# Shaping a minibinder for a Gordonia immunity protein

The site on this target, the Immunity protein 63 domain-containing protein from Gordonia, mixes aromatic and aliphatic side chains with charged groups and exposed loop backbone. A binder has to cover the greasy parts while leaving the polar ones either a partner or access to water.

The designs below are a ranked series of variants of a 92-residue helical minibinder, each made from the running best and compared with it. Every structure and binding outcome here is computed rather than measured.

Target sequence: MTSGADDQLDPEMRSRIADLAATMSAEPSDVPRLGHILDDATPSCVRDSDGVWHLIIRERGTVMFDRQSSDPEEFLSWVAVAIAEAASYRLHSPGAPDYLRRIWAEQYRMLTAADPGWARTWLERTRKRLVDQGADDRELAQLPGGHHG

Starting binder sequence: MRELLEEAIRLIREGKIPDALEVLGFAPFVIEAIDRFLKRATPDKRERFKDILLRNVEEFYNSLTPETNEEDYEEFQRKLMRRLFKYMLFVD

In silico complex, binder last:
């Protein structure tokens, strides 16, 4: 394969993502695809020719999501969130009455294992997003901590 | 299972997304969260959400075999939610 086999992600970042996944106790399927962009909505990690890392979701030729950073710690924090999300969706059924509590508790726990600061940032951003989207107190109570601080 | 998916597809095509999710076995609290997103979304985002939902349900429906079991259905539900949440969380 020309550049499709893992060529589009630097070895150092690939190693850091592998270490991150191990620290989070993630399954291989929880980790974004490394080194080339899948076209089936699977999150992918690549580094472009300008040295910018991309966390990208593409489906049928359409880019649905593309977060970019030249800061490796910022990029890793986004990869950690992607891993935690994938794991939580794998482990919990949307038919469960407490589904939101379960997936958010799982994500917070996994992120805390990776970096407590990333977990707190994720929680703050998630609470703000839900408030901005008009979530009521019942939904907000499902977040870890369950109360305003 | 086949009849349940056919009903869900019909409801999605009619734009009755909360009803379709109920047929698909999503919990009420989850359905409320999705409905809140849809009510505030632009028409383009709502249509795209509907398309993503419909394609995933149709794909699973078309993949059914006599050997498809409850575990396969539960995996479908989890994968579907992953796709819907990705869209709800990251599309701006």

## Facing the target's strands and loops

What does Arg48Ile do in the binder's fourth helix, where the arginine only grazes the target's Thr62 and Met64?

Predicted binding stays about the same, and the starting design remains the running best. Isoleucine finds no lasting contact, which suggests that little depends on this position.

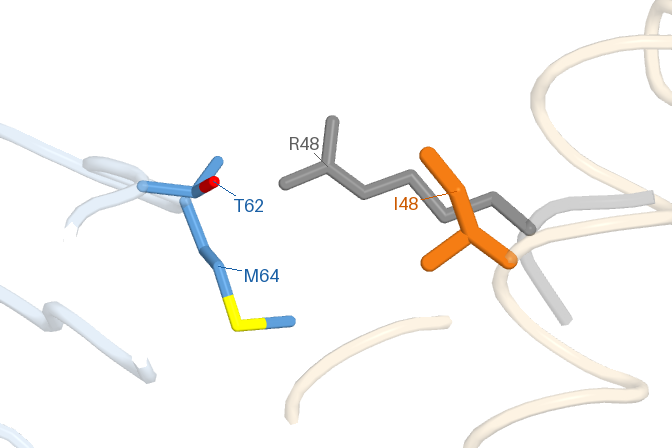
Arg48Ile beside target Thr62 and Met64, with the old side chain gray, the new one orange and target residues blue. These views use one predicted model apiece and draw its polar contacts as dashes; only those that persist from model to model count as bonds in the text.

Binder Arg36, in the third helix, forms a salt bridge with the target's Glu139, hydrogen-bonds to its Gln133 backbone and lies against its Gly134 and Ala135. How does Arg36Trp fare?

The swap is predicted to weaken binding and is dropped. Tryptophan keeps the hydrogen bond and the Gly134 contact but loses Ala135 and Glu139. Its rigid bulk may fit poorly against this target loop.

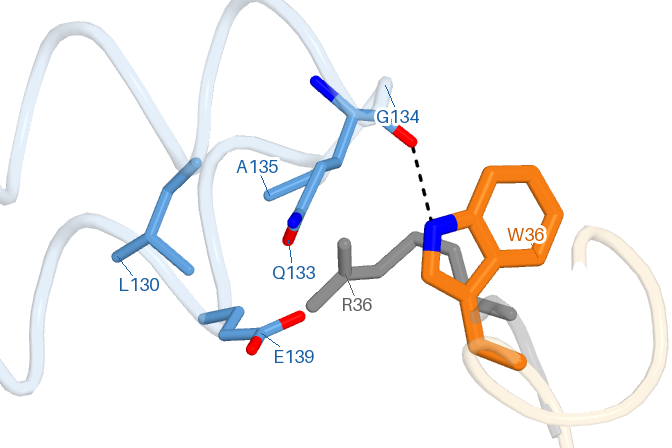
Arg36Trp with target Gln133, Gly134, Ala135 and Glu139.

What about Ala27Arg, in a binder loop where alanine makes a backbone-to-backbone hydrogen bond with the target's Pro94 and touches its Gly95?

Weaker binding is predicted, so alanine stays. Arginine preserves both contacts and reaches target Ala96, but contacts shift elsewhere, with binder Phe29 leaving target Glu139. A long side chain may disturb the seating where the backbones meet.

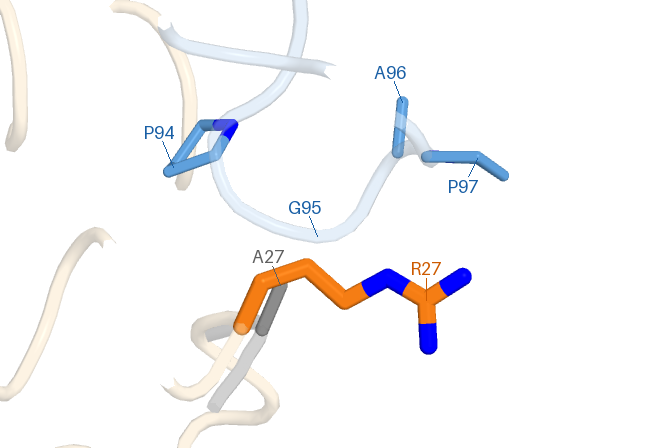
Ala27Arg with target Pro94, Gly95, Ala96 and Pro97.

## Along the binder's fifth helix

Binder Phe85 rests against the target's Tyr89, Tyr99 and Ile103. What happens with Phe85Ala?

This swap is predicted to strengthen binding, and the design becomes the running best. Alanine touches only Tyr89, while binder Arg48 gains a salt bridge with target Glu59. Removing the ring may let the binder settle more comfortably, so a residue with more neighbours is not always the better fit.

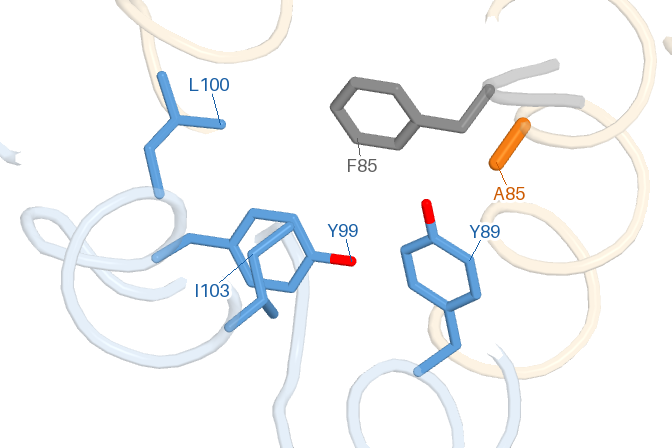
Phe85Ala with target Tyr89, Tyr99 and Ile103.

How does Phe90Ala play out near the end of the helix, where the ring meets the target's Ile57 and Phe65?

The prediction hardly moves, and the swap is not kept. Alanine touches target Met64 and Phe65, while binder Arg48 loses its salt bridge. The ring appears dispensable.

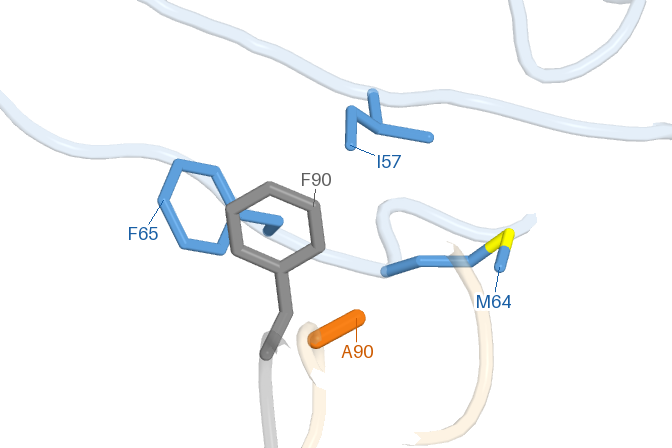
Phe90Ala with target Ile57, Met64 and Phe65.

In the running best, binder Lys86 hydrogen-bonds to the target's Ala41 backbone and lies along its Ala41 and Pro43. What comes of Lys86Thr?

Binding is predicted to strengthen, and the swap is carried forward alongside Phe85Ala. Threonine sits against target Ile57; elsewhere, binder Arg83 meets target Ala41 and binder Asp92 hydrogen-bonds to target Gln133. A short, branched side chain may suit the nonpolar isoleucine better than a long, charged one.

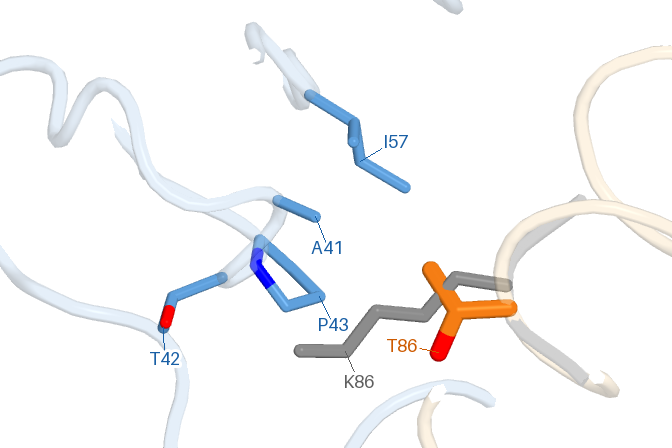
Lys86Thr with target Ala41, Pro43 and Ile57.

What is the effect of Arg82Lys, given that the arginine hydrogen-bonds to the target's Ser29 backbone and leans on its Ala86 and Tyr89?

Modelled binding is essentially unchanged, so arginine stays. Lysine loses the hydrogen bond but keeps both other contacts, suggesting that the bond adds little.

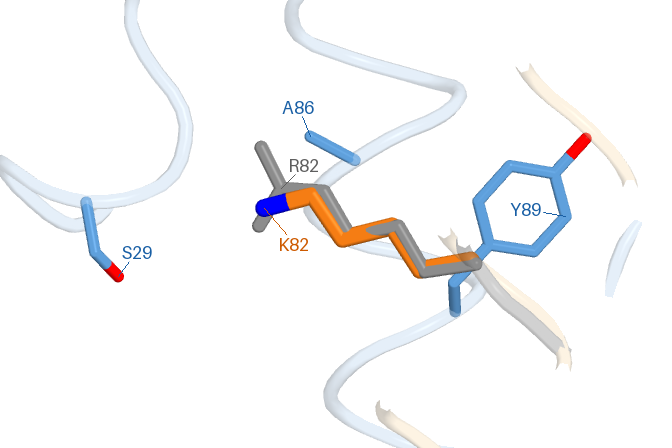
Arg82Lys with target Ser29, Ala86 and Tyr89.

With Thr86 now in the binder, its Phe90 still meets the target's Ile57 and Phe65. What does Phe90Ala do in this setting?

Here it is predicted to strengthen binding, and it joins the running best. Alanine retains only the Phe65 contact. Lys86Thr is the sole difference from the earlier attempt, so perhaps threonine, which also touches target Ile57, leaves the ring redundant or crowded. A swap's value can depend on its neighbours.

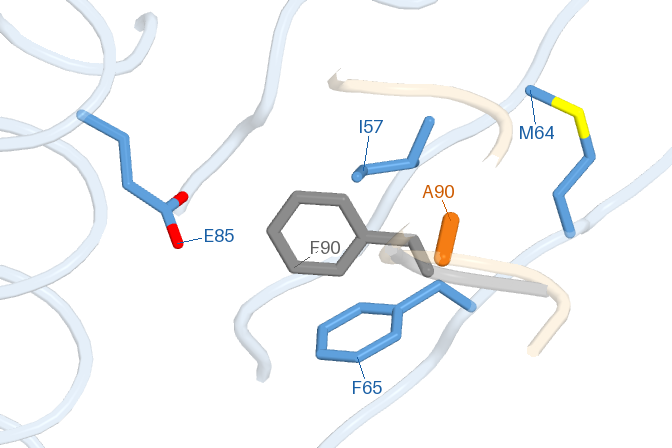
Phe90Ala with target Ile57, Met64, Phe65 and Glu85.

Binder Ala90 now touches just the target's Phe65. How does Ala90Ser compare?

The two designs come out about level in predicted binding, and alanine is retained. Serine contacts target Met64 as well as Phe65, so there seems to be room for a small hydroxyl group.

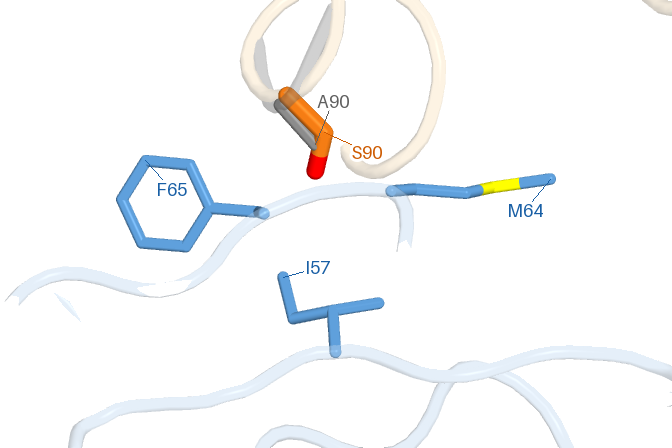
Ala90Ser with target Ile57, Met64 and Phe65.

## Around the target's loops and helices

What follows from Arg36Ala, where the arginine lies along the target's Gln133, Gly134 and Ala135 and pairs with its Glu139?

No clear change in binding is predicted, and the running best stands. Alanine has no stable contact with the target. Since the salt bridge can go at little cost, tryptophan's earlier penalty more likely comes from its bulk or shape than from the lost charge.

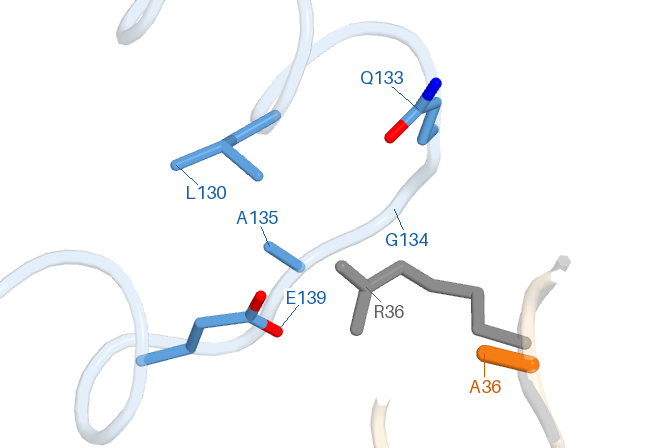
Arg36Ala with target Gln133, Gly134, Ala135 and Glu139.

Binder Arg78 hydrogen-bonds to the target's Arg90 backbone and touches its His92. Where does Arg78Trp lead?

It leaves predicted binding much as it was and is not adopted. Tryptophan lies against target Tyr89 and Arg90, while binder Arg82 loses target Ser29 and Ala86. The gains and losses may cancel.

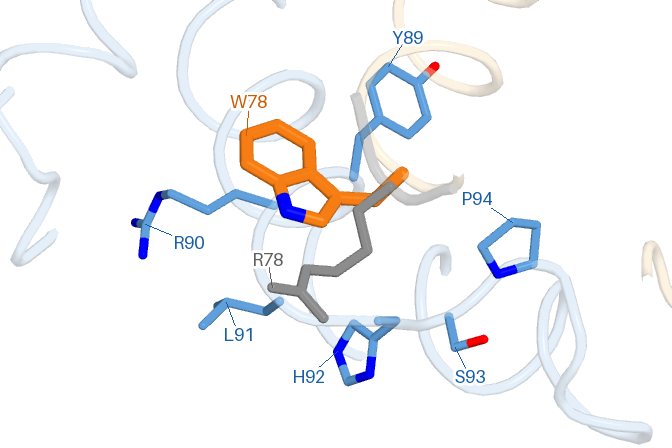
Arg78Trp with target Tyr89, Arg90 and His92.

And Phe26Met, at a binder loop position whose ring rests on the target's Pro94?

Computed binding holds steady, so phenylalanine remains. Methionine covers the same proline, which suggests that a nonpolar chain serves here about as well as a ring.

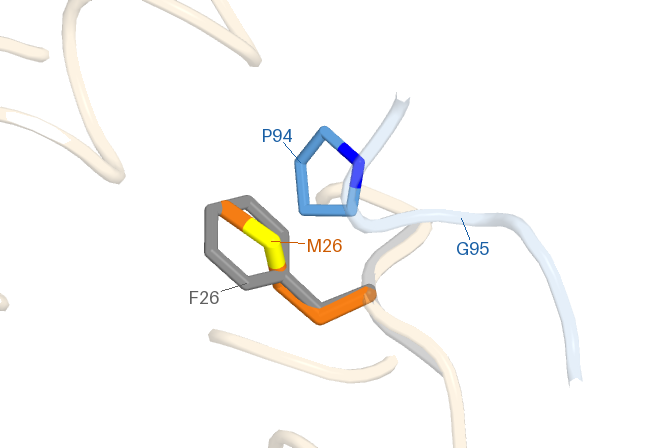
Phe26Met with target Pro94 and Gly95.

Binder Phe29 lies against the target's Arg138 and Gln142. What does Phe29Met bring?

The design is predicted to bind about as well as the running best and does not replace it. Methionine keeps both neighbours and adds target Leu100 and Glu139. The cost of ordering a flexible chain may offset its wider reach.

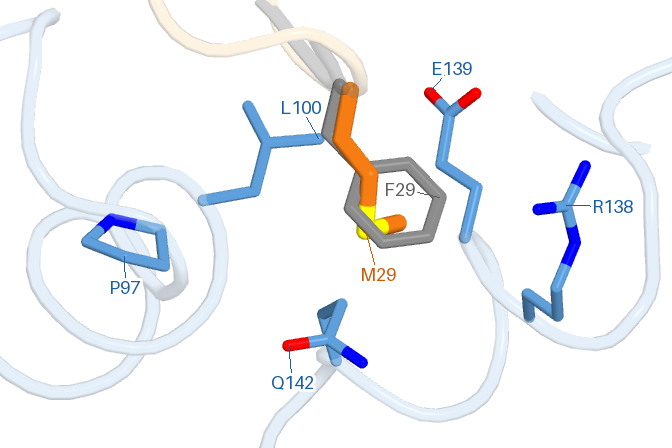
Phe29Met with target Leu100, Arg138, Glu139 and Gln142.

How does the binder respond to Arg82Pro, where the arginine bonds to the target's Ser29 backbone and contacts its Ala86 and Tyr89?

The swap is predicted to weaken binding greatly and is discarded. Proline keeps only Tyr89, and farther along, binder Ala90 and Asp92 lose target Phe65 and Gln133, respectively. Lysine gives up the Ser29 bond harmlessly, so the likelier cause is distortion of the fifth helix, as proline lacks the amide hydrogen that helical bonding needs.

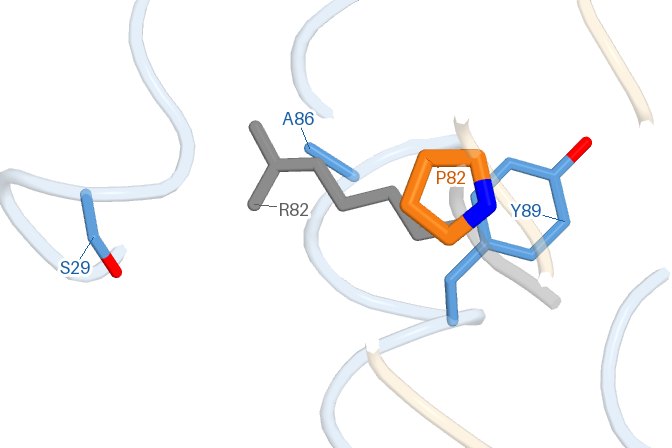
Arg82Pro with target Ser29, Ala86 and Tyr89.

## On the flanks of the interface

Binder Arg48 now engages the target's Glu59 through a salt bridge and a hydrogen bond to its backbone. What happens with Arg48Glu?

Reversing the charge makes little difference to predicted binding, and arginine is kept. Glutamate makes no persistent target contact, perhaps because it can turn toward water and avoid repulsion.

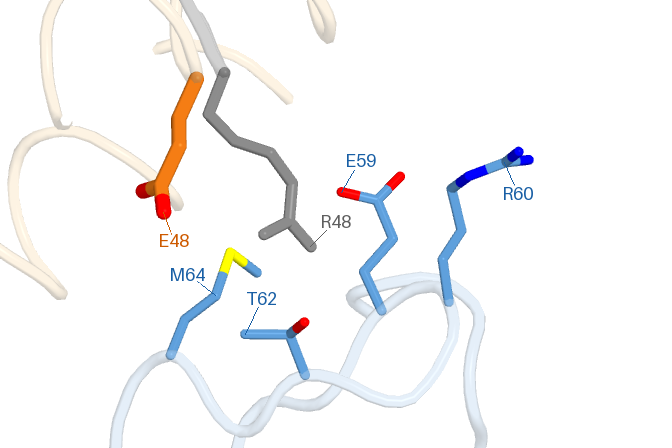
Arg48Glu with target Glu59, Arg60, Thr62 and Met64.

What of Phe29Leu, which replaces the ring beside the target's Arg138 and Gln142?

Expected binding is similar, leaving the running best in place. Leucine touches the same two residues. Together with methionine, it suggests that several sizeable nonpolar side chains fit here.

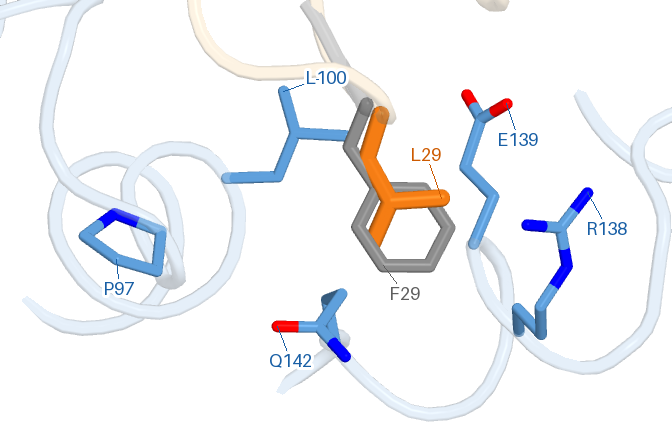
Phe29Leu with target Leu100, Arg138 and Gln142.

Binder Tyr87 sits against the target's Met64. How does Tyr87Phe turn out?

Binding is predicted to be about the same, and tyrosine stays. Phenylalanine maintains the Met64 contact, so the hydroxyl appears unnecessary.

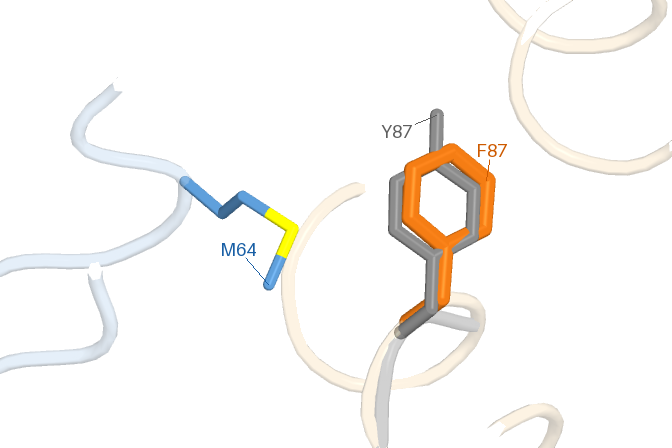
Tyr87Phe with target Met64.

What does Tyr87Leu do at that same contact with the target's Met64?

It is predicted to weaken binding and is set aside. Leucine still touches Met64, so the contacts alone do not explain the result. Because phenylalanine is tolerated, a flat aromatic face may suit the sulfur-containing methionine better than a branched chain does.

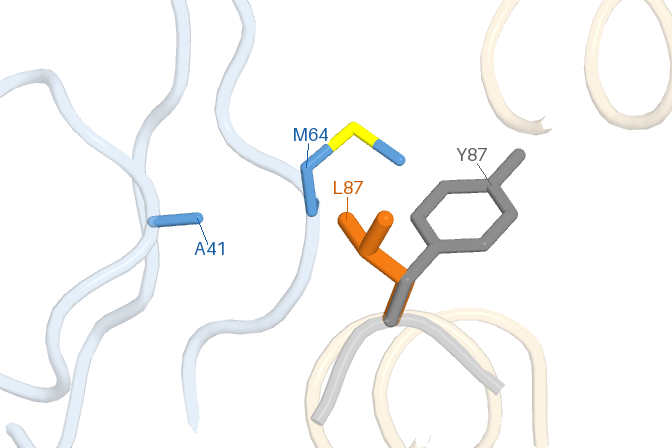
Tyr87Leu with target Ala41 and Met64.

## The whole interface

The best design overall is Phe85Ala/Lys86Thr/Phe90Ala, which is predicted to bind far more strongly than the start and has a confidently modelled interface.

Its sequence: MRELLEEAIRLIREGKIPDALEVLGFAPFVIEAIDRFLKRATPDKRERFKDILLRNVEEFYNSLTPETNEEDYEEFQRKLMRRLATYMLAVD

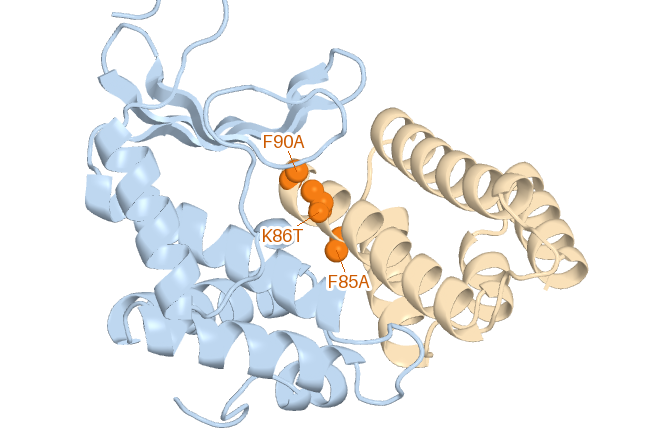
The whole complex, with the target pale blue, the binder pale orange and the Phe85Ala/Lys86Thr/Phe90Ala side chains as orange spheres.

The predictions favor an unbroken fifth helix with compact side chains at three binder positions: alanine at 85 against target Tyr89, threonine at 86 against target Ile57 and, with that threonine present, alanine or serine at 90 against target Phe65. They also favor an aromatic ring at binder position 87 beside target Met64, and alanine over arginine at 27, where the backbone bonds to target Pro94. Binder Val30 and Met81 cover target Tyr99, and binder Arg55 and Arg83 pair with target Glu59, though no swap tests these four.

There is more freedom at binder positions 26 and 29, which accept the other nonpolar side chains tried, and at 36, 48 and 78, where arginine is replaceable. The swaps to avoid, by these predictions, are arginine at 27, tryptophan at 36, leucine at 87 and, above all, proline at 82.